The site on this plasmid stabilization system protein from Calycomorphotria hydatis combines two kinds of chemistry: a strand edge offering backbone hydrogen bonds, and a helical surface where hydrophobic side chains lie among charged ones. A 71-residue minibinder meets them with its third strand and first helix. Nothing here is measured; all structures and effects are predictions.

Target: MGRVRWTSAARQDLVDTLRYLAKENEQAARNFVNRLELKESIYTHQPDMGSFFPGLTDEIRYFVVSGYVVLYVTENDGIAIIRLVHGSRDIASLLS

Starting binder: MKRLEVEVNGAIHIVEFDEETGDVTMMGSVPNSEVGKAKLYFIAETIARYEEGEIDLDEAFEDIEEYLESL

Predicted structure:
């Protein structure tokens, strides 16, 4: 069965993002999480689909949702989501 | 480790919270009809309320269970 682990940092990233979007437009927050859950399910069941993120270790893969980069690693029965960050950020520098 | 398991409309939902790391693990099927129900948002927000001191962990998991049962 597909298994997804949200690290404490990634979970806080998610909460911050949803609270930010909801302040501007509740529907935008709902649309974002709907798209996120869909991709989460896909990548949880096919963890090797995500490309490796440039400048990070060869273990960290990613996918994109509405301009946000979701960083994850593969695990036995799914994925562990490490961070969720806006695509305008220098993600490699942020995590170095 | 705090854990719940709920079956709703033939779909099983499992949520685990690691009290030492703060990690949340979710397992279970998500039927097509459940796409867009914001399950992830509710769970993440409820755990955040626990971490912010608004509710204790037992209350957080009771809220999550009730939410999942309402799907």
């Amino acid at each position: 069965m597909g298994r997804v682990r949200w690290t404490s940092a990634a979970r806080q990233d998610l909460v911050d993002t949803l609270r930010y979007l909801a302040k501007e437009n509740e529907q935008a927050a709902r649309n974002f999480v709907n798209r996120l859950e869909l991709k989460e399910s896909i990548y949880t069941h096919q963890p090797d689909m995500g490309s490796f993120f440039p400048g990070l270790t060869d273990e960290i893969r990613y996918f994109v949702v509405s301009g946000y980069v979701v960083l994850y690693v593969t695990e036995n029965d799914g994925i562990a989501i490490i961070r969720l960050v806006h695509g305008s950020r220098d993600i490699a520098s942020l995590l170095s | 480790m705090k854990r719940l398991e709920v079956e709703v409309n033939g779909a099983i939902h499992i949520v685990e919270f690691d009290e030492e790391t703060g990690d949340v693990t979710m397992m279970g099927s998500v039927p097509n009809s459940e796409v867009g129900k914001a399950k992830l948002y509710f769970i993440a927000e409820t755990i955040a309320r626990y971490e912010e001191g608004e509710i204790d962990l037992d209350e957080a998991f009771e809220d999550i269970e009730e939410y999942l049962e309402s799907l």

Substitutions are always in the binder, and each mutant is compared with the template, the best design so far.

## Mutant 1

With G28→W/E51→Y, predicted binding rises. Strand residue G28 only grazes the target, whereas W28 forms a backbone hydrogen bond with target G2 and covers G2, R3, V4 and T44. In the helix, Y51 trades a salt bridge to target R11 for side-chain packing. The added surface may help, though neither substitution is isolated. Both enter the template.

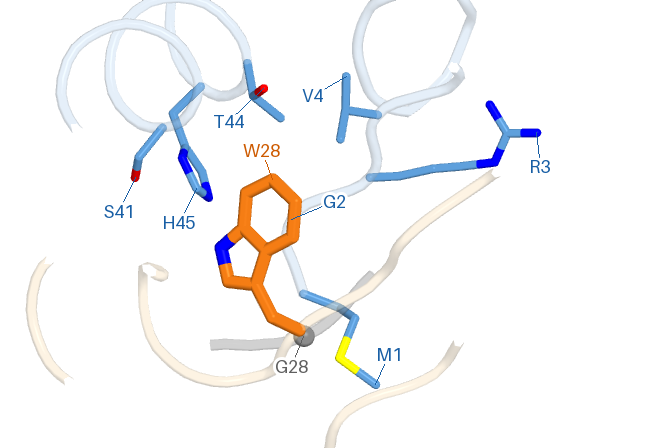
G28→W beside target G2, R3, V4 and T44, with the old side chain gray, the new one orange and target residues blue. The close-ups each come from a single predicted structure, whose polar contacts are dashed; the description keeps to bonds found in a majority of the models.

## Mutant 2

Given D23→E/I43→M, the template is expected to remain much the better binder. Strand residue D23 touches target R5 and T7, salt-bridges R5 and hydrogen-bonds to the S8 backbone; E23 merely touches S8. Helix position 43 makes no steady contact either way. The pose shifts, with binder M26 replacing V24 as the backbone partner of target W6.

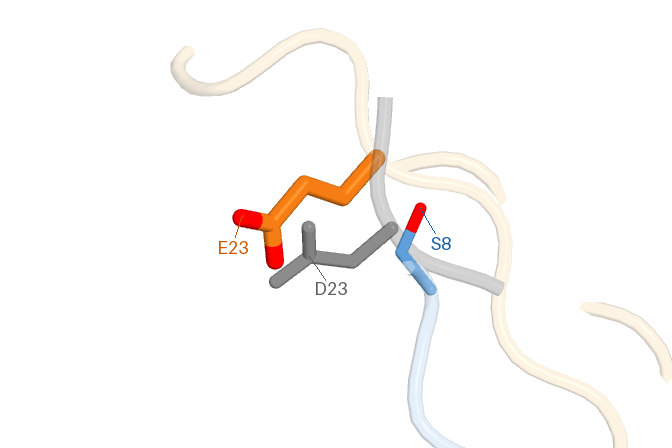
D23→E near target S8, with the old binder laid onto the new pose.

## Mutant 3

The D23→E/K39→R mutant's modelled engagement fades. Helix residue R39 adds a salt bridge to target E37, and E23 keeps the one to R5, but the hydrogen bond to target S8 disappears. The extra charge pair does not appear to compensate.

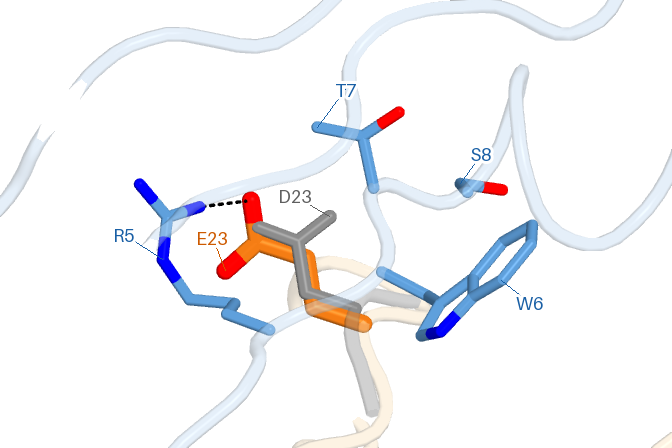
D23→E alongside target R5, W6, T7 and S8.

## Mutant 4

For L40→Y/I47→S, the computed verdict is a large loss. Helix residue L40 nestles among target W6, L14, L36 and E37, while Y40 reaches only E37 and E40. S47 gives up most of isoleucine's contact with target R11. Both changes plausibly weaken the helix's hydrophobic grip.

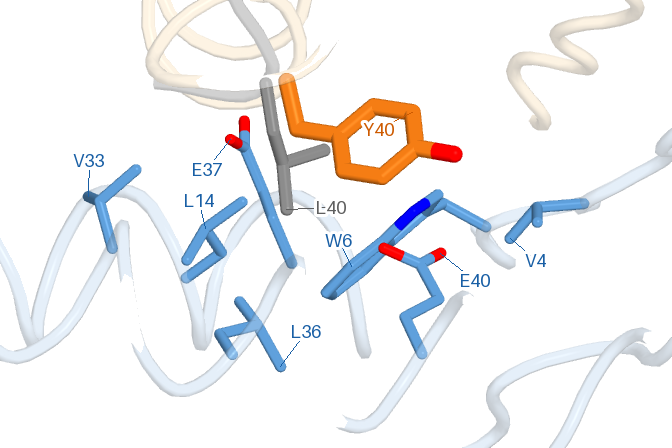
L40→Y among target W6, L14, L36, E37 and E40.

## Mutant 5

Modelled in the complex, D23→E alone seems a weaker binder. The salt bridge to target R5 survives, but the S8 hydrogen bond again goes, suggesting that aspartate's shorter reach matters. The steeper fall in mutant 2 may therefore involve I43→M.

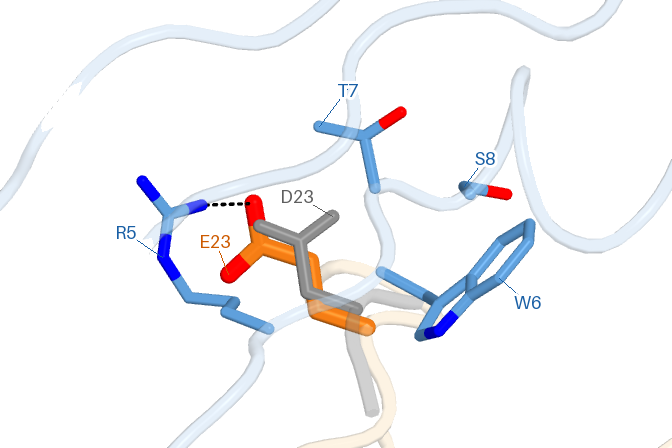
D23→E beside target R5 through S8.

## Mutant 6

Predicted binding drops with A44→G. In the helix, A44 lightly brushes target R11, L14 and V15; glycine brushes only V15. Removing the methyl probably leaves a gap and makes the helix less stable.

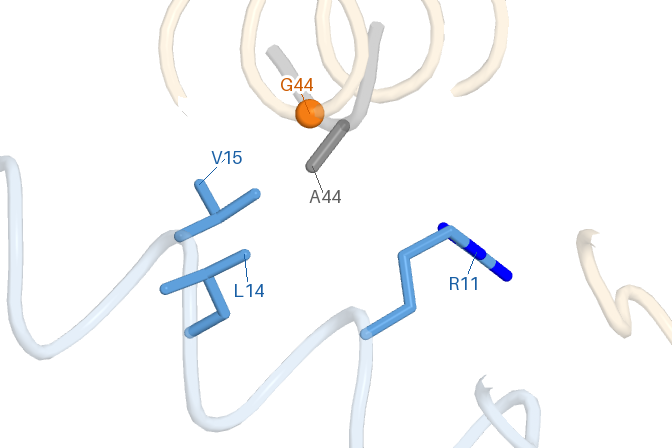
A44→G facing target R11, L14 and V15.

## Mutant 7

Against D23→S/A48→V, the template should bind far better. S23 still touches target R5 but loses the salt bridge, the T7 contact and the S8 hydrogen bond. Helix residue V48 meets target V15 just as alanine does. Lost polar contacts are the visible explanation, though valine may contribute.

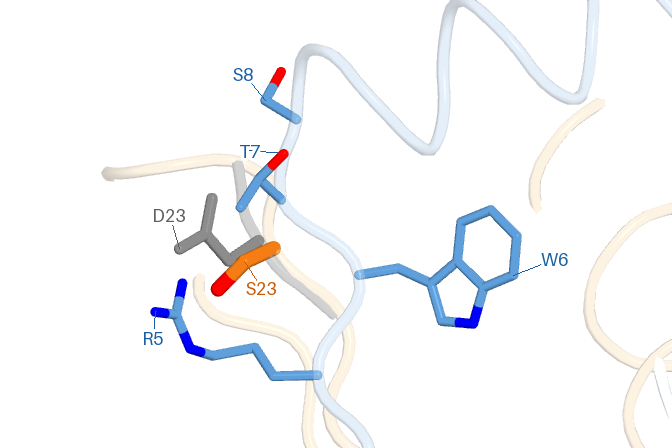
D23→S next to target R5, W6, T7 and S8.

## Mutant 8

With M26→Q/K37→W, predicted engagement falls sharply. In the template, strand residue M26 pairs with the backbone of target V4 and rests against that residue, while helix residue K37 grazes target E37. The mutant cannot be placed reliably, so its contacts offer no explanation.

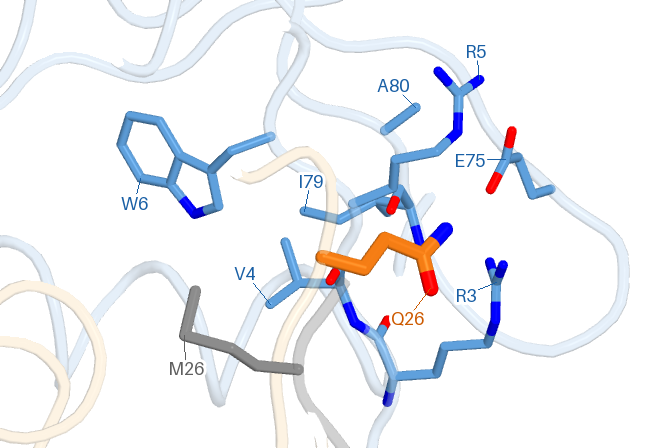
M26→Q near target R3, V4, R5 and W6, with the mutant laid onto the template's pose.

## Mutant 9

The computed verdict on M26→E is a large loss. Again no dependable binding mode emerges, this time from a single substitution. Together with the glutamine mutant, this suggests that a strongly polar side chain is poorly tolerated against target V4.

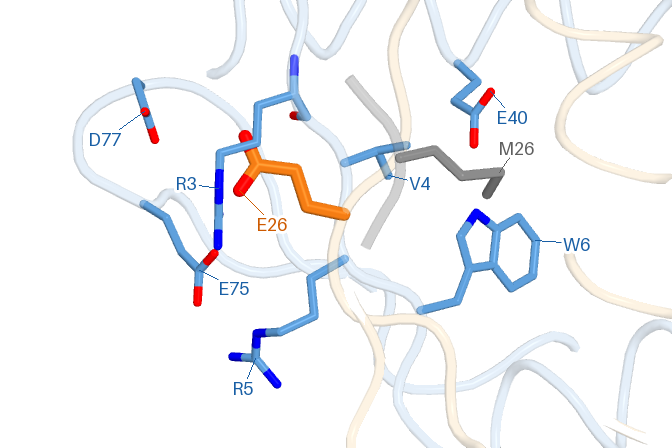
M26→E near target V4, W6, E40 and E75, with the mutant laid onto the template's pose.

## Mutant 10

In the model, T25→E/Y51→S appears to bind more weakly. Strand residue T25 touches target R3 and R5; E25 salt-bridges R3 but leaves R5. S51 retains little of tyrosine's contact with target R11. The lost packing may outweigh the new charge pair.

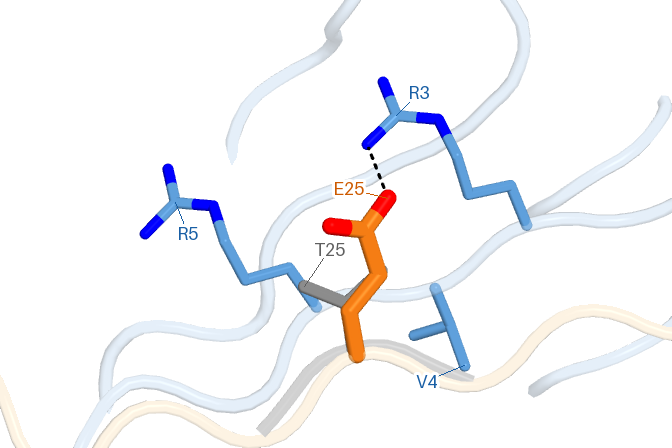
T25→E across from target R3, V4 and R5.

## Mutant 11

Given S33→P/I64→F, predicted binding increases. In the first helix, S33 touches target L38, whereas P33 only skims E37. Position 64, in the second helix, has no steady target contact before or after. Binder K37 gains contacts with target V33 and N34, and W28 with H45, while a few others lapse. The effect may be indirect, through the binder's fold. Both substitutions join the template.

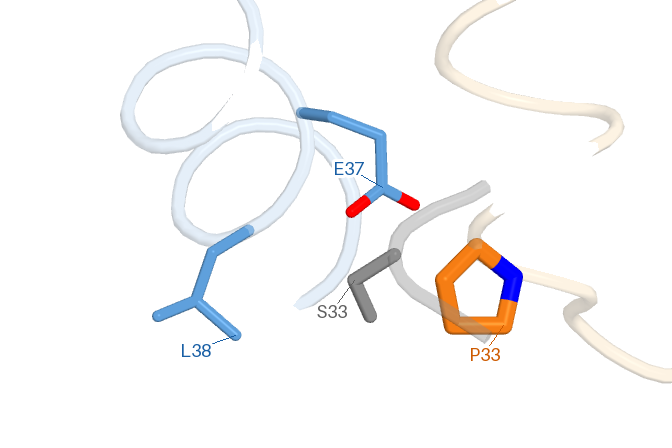
S33→P near target E37 and L38.

## Mutant 12

Faced with A44→P/Y51→F, the template is expected to stay far ahead. P44 touches target W6 and R11 as well as alanine's partner L14, but F51 loses steady contact with R11 and the pose moves. Proline within the helix probably distorts it despite the added contacts.

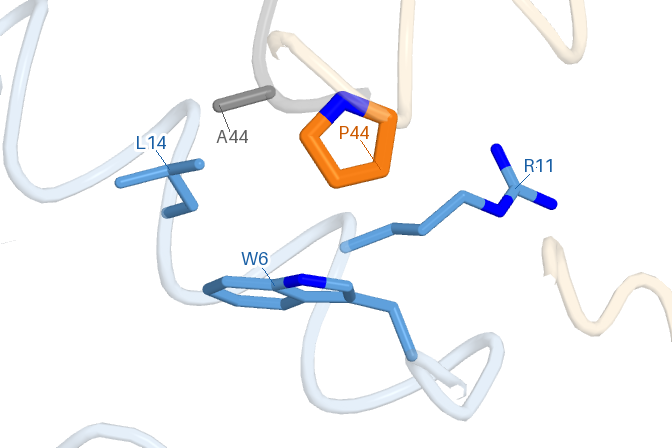
A44→P by target W6, R11 and L14, with the old binder laid onto the new pose.

## Mutant 13

The modelled hold of G22→Y/A44→I weakens. In the strand, Y22 loses glycine's backbone hydrogen bond to target R11. I44 reaches target L18 as well as L14, but binder I43 loses its own L14 contact. Either enlargement could crowd the interface.

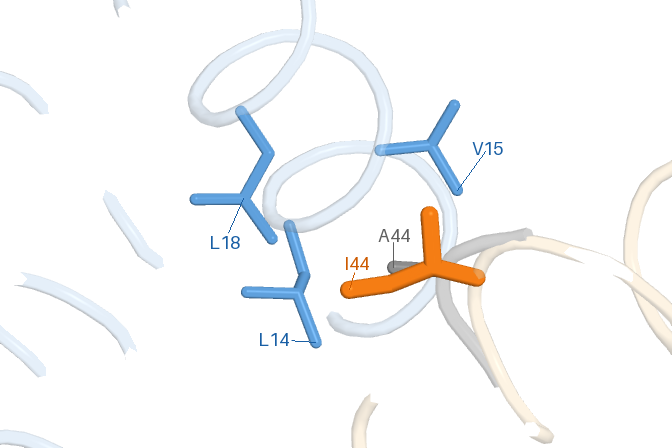
A44→I facing target L14, V15 and L18.

## Mutant 14

For Y41→E/Y51→E, the computed verdict is neutral. Helix residue E41 retains little of tyrosine's contact with target V33, while E51 restores the starting salt bridge to R11. Either both tyrosines are dispensable or the effects cancel. The template is unchanged.

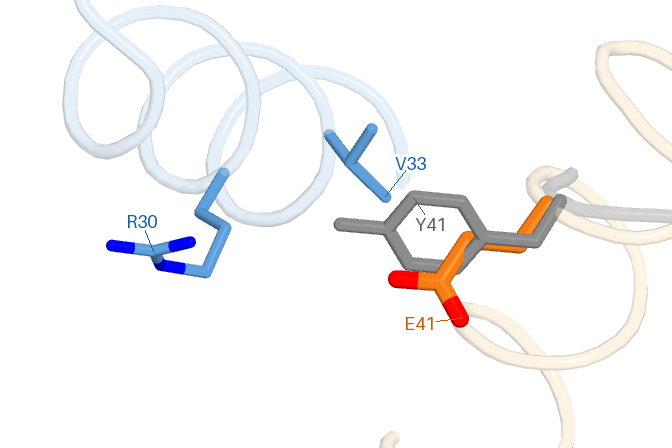
Y41→E near target R30 and V33.

## Mutant 15

Modelled with the target, V24→F/W28→D seems to bind about as well as the template. Both strand positions keep their backbone hydrogen bonds, to target W6 and G2 respectively, although D28 sheds tryptophan's broad packing. New interactions, including a salt bridge from binder K39 to target E40, may compensate. Neither substitution is kept.

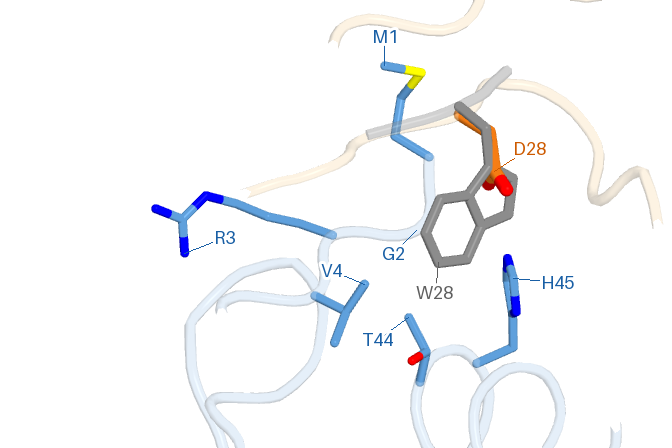
W28→D beside target G2, R3, V4, T44 and H45.

## Mutant 16

With M26→Y, predicted binding improves. Y26 keeps methionine's backbone pairing and side-chain contact with target V4, and binder K39 gains a salt bridge to target E40. The contacts do not fully explain the gain, but a largely hydrophobic ring plausibly suits a spot where glutamine and glutamate fare badly. The substitution is kept.

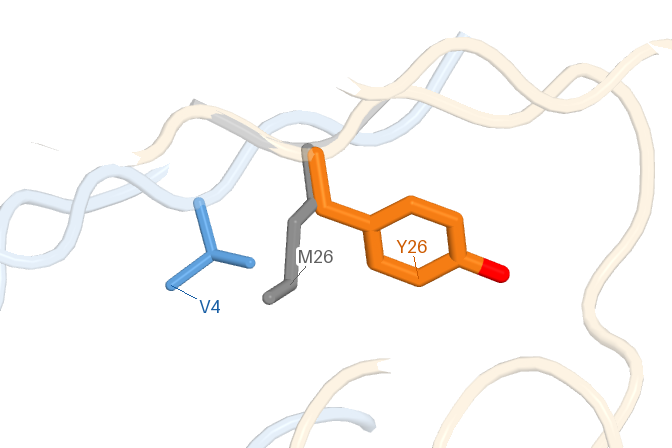
M26→Y against target V4.

## What the target wants

The best design is mutant 16, which carries M26→Y/G28→W/S33→P/E51→Y/I64→F and is predicted to bind far better than the start, in a confidently modelled complex.

Final binder: MKRLEVEVNGAIHIVEFDEETGDVTYMWSVPNPEVGKAKLYFIAETIARYYEGEIDLDEAFEDFEEYLESL

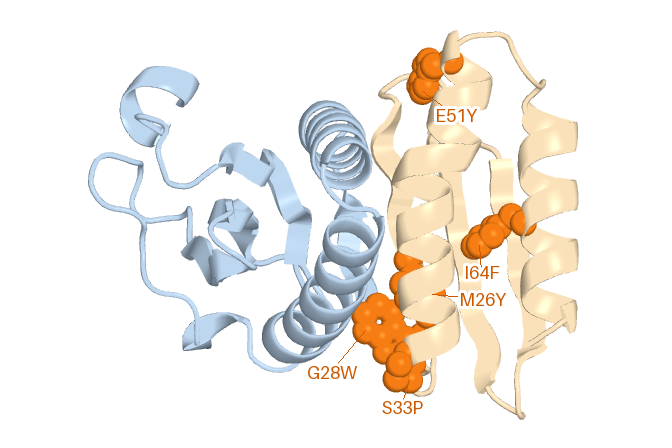
The final complex, with the target pale blue, the binder pale orange and side chains that differ from the start as orange spheres.

The predictions favor a binder strand whose positions 24, 26 and 28 pair with the backbone of target W6, V4 and G2. Position 23 prefers aspartate, which reaches both target R5 and S8. Position 26 prefers a large, mostly hydrophobic side chain, with tyrosine the best tried. W28 adds broad contact but appears replaceable, at least alongside F24.

On the binder helix, the models favor keeping L40 against target W6 and L36, I43 and I47 against R11, and small A44 and A48 against L14 and V15, with K39 and E52 pairing with target E40 and R19. Apart from A44, support for these comes from contacts or paired substitutions. Position 51 appears to accept tyrosine or glutamate beside target R11. P33 and F64 are favored as a pair.

The predictions argue against glutamate at 23 or 26 and glycine at 44. From paired substitutions, they also caution against serine at 23, glutamine at 26, bulk at 22, and proline or isoleucine at 44. An added salt bridge does not reliably make up for lost fit.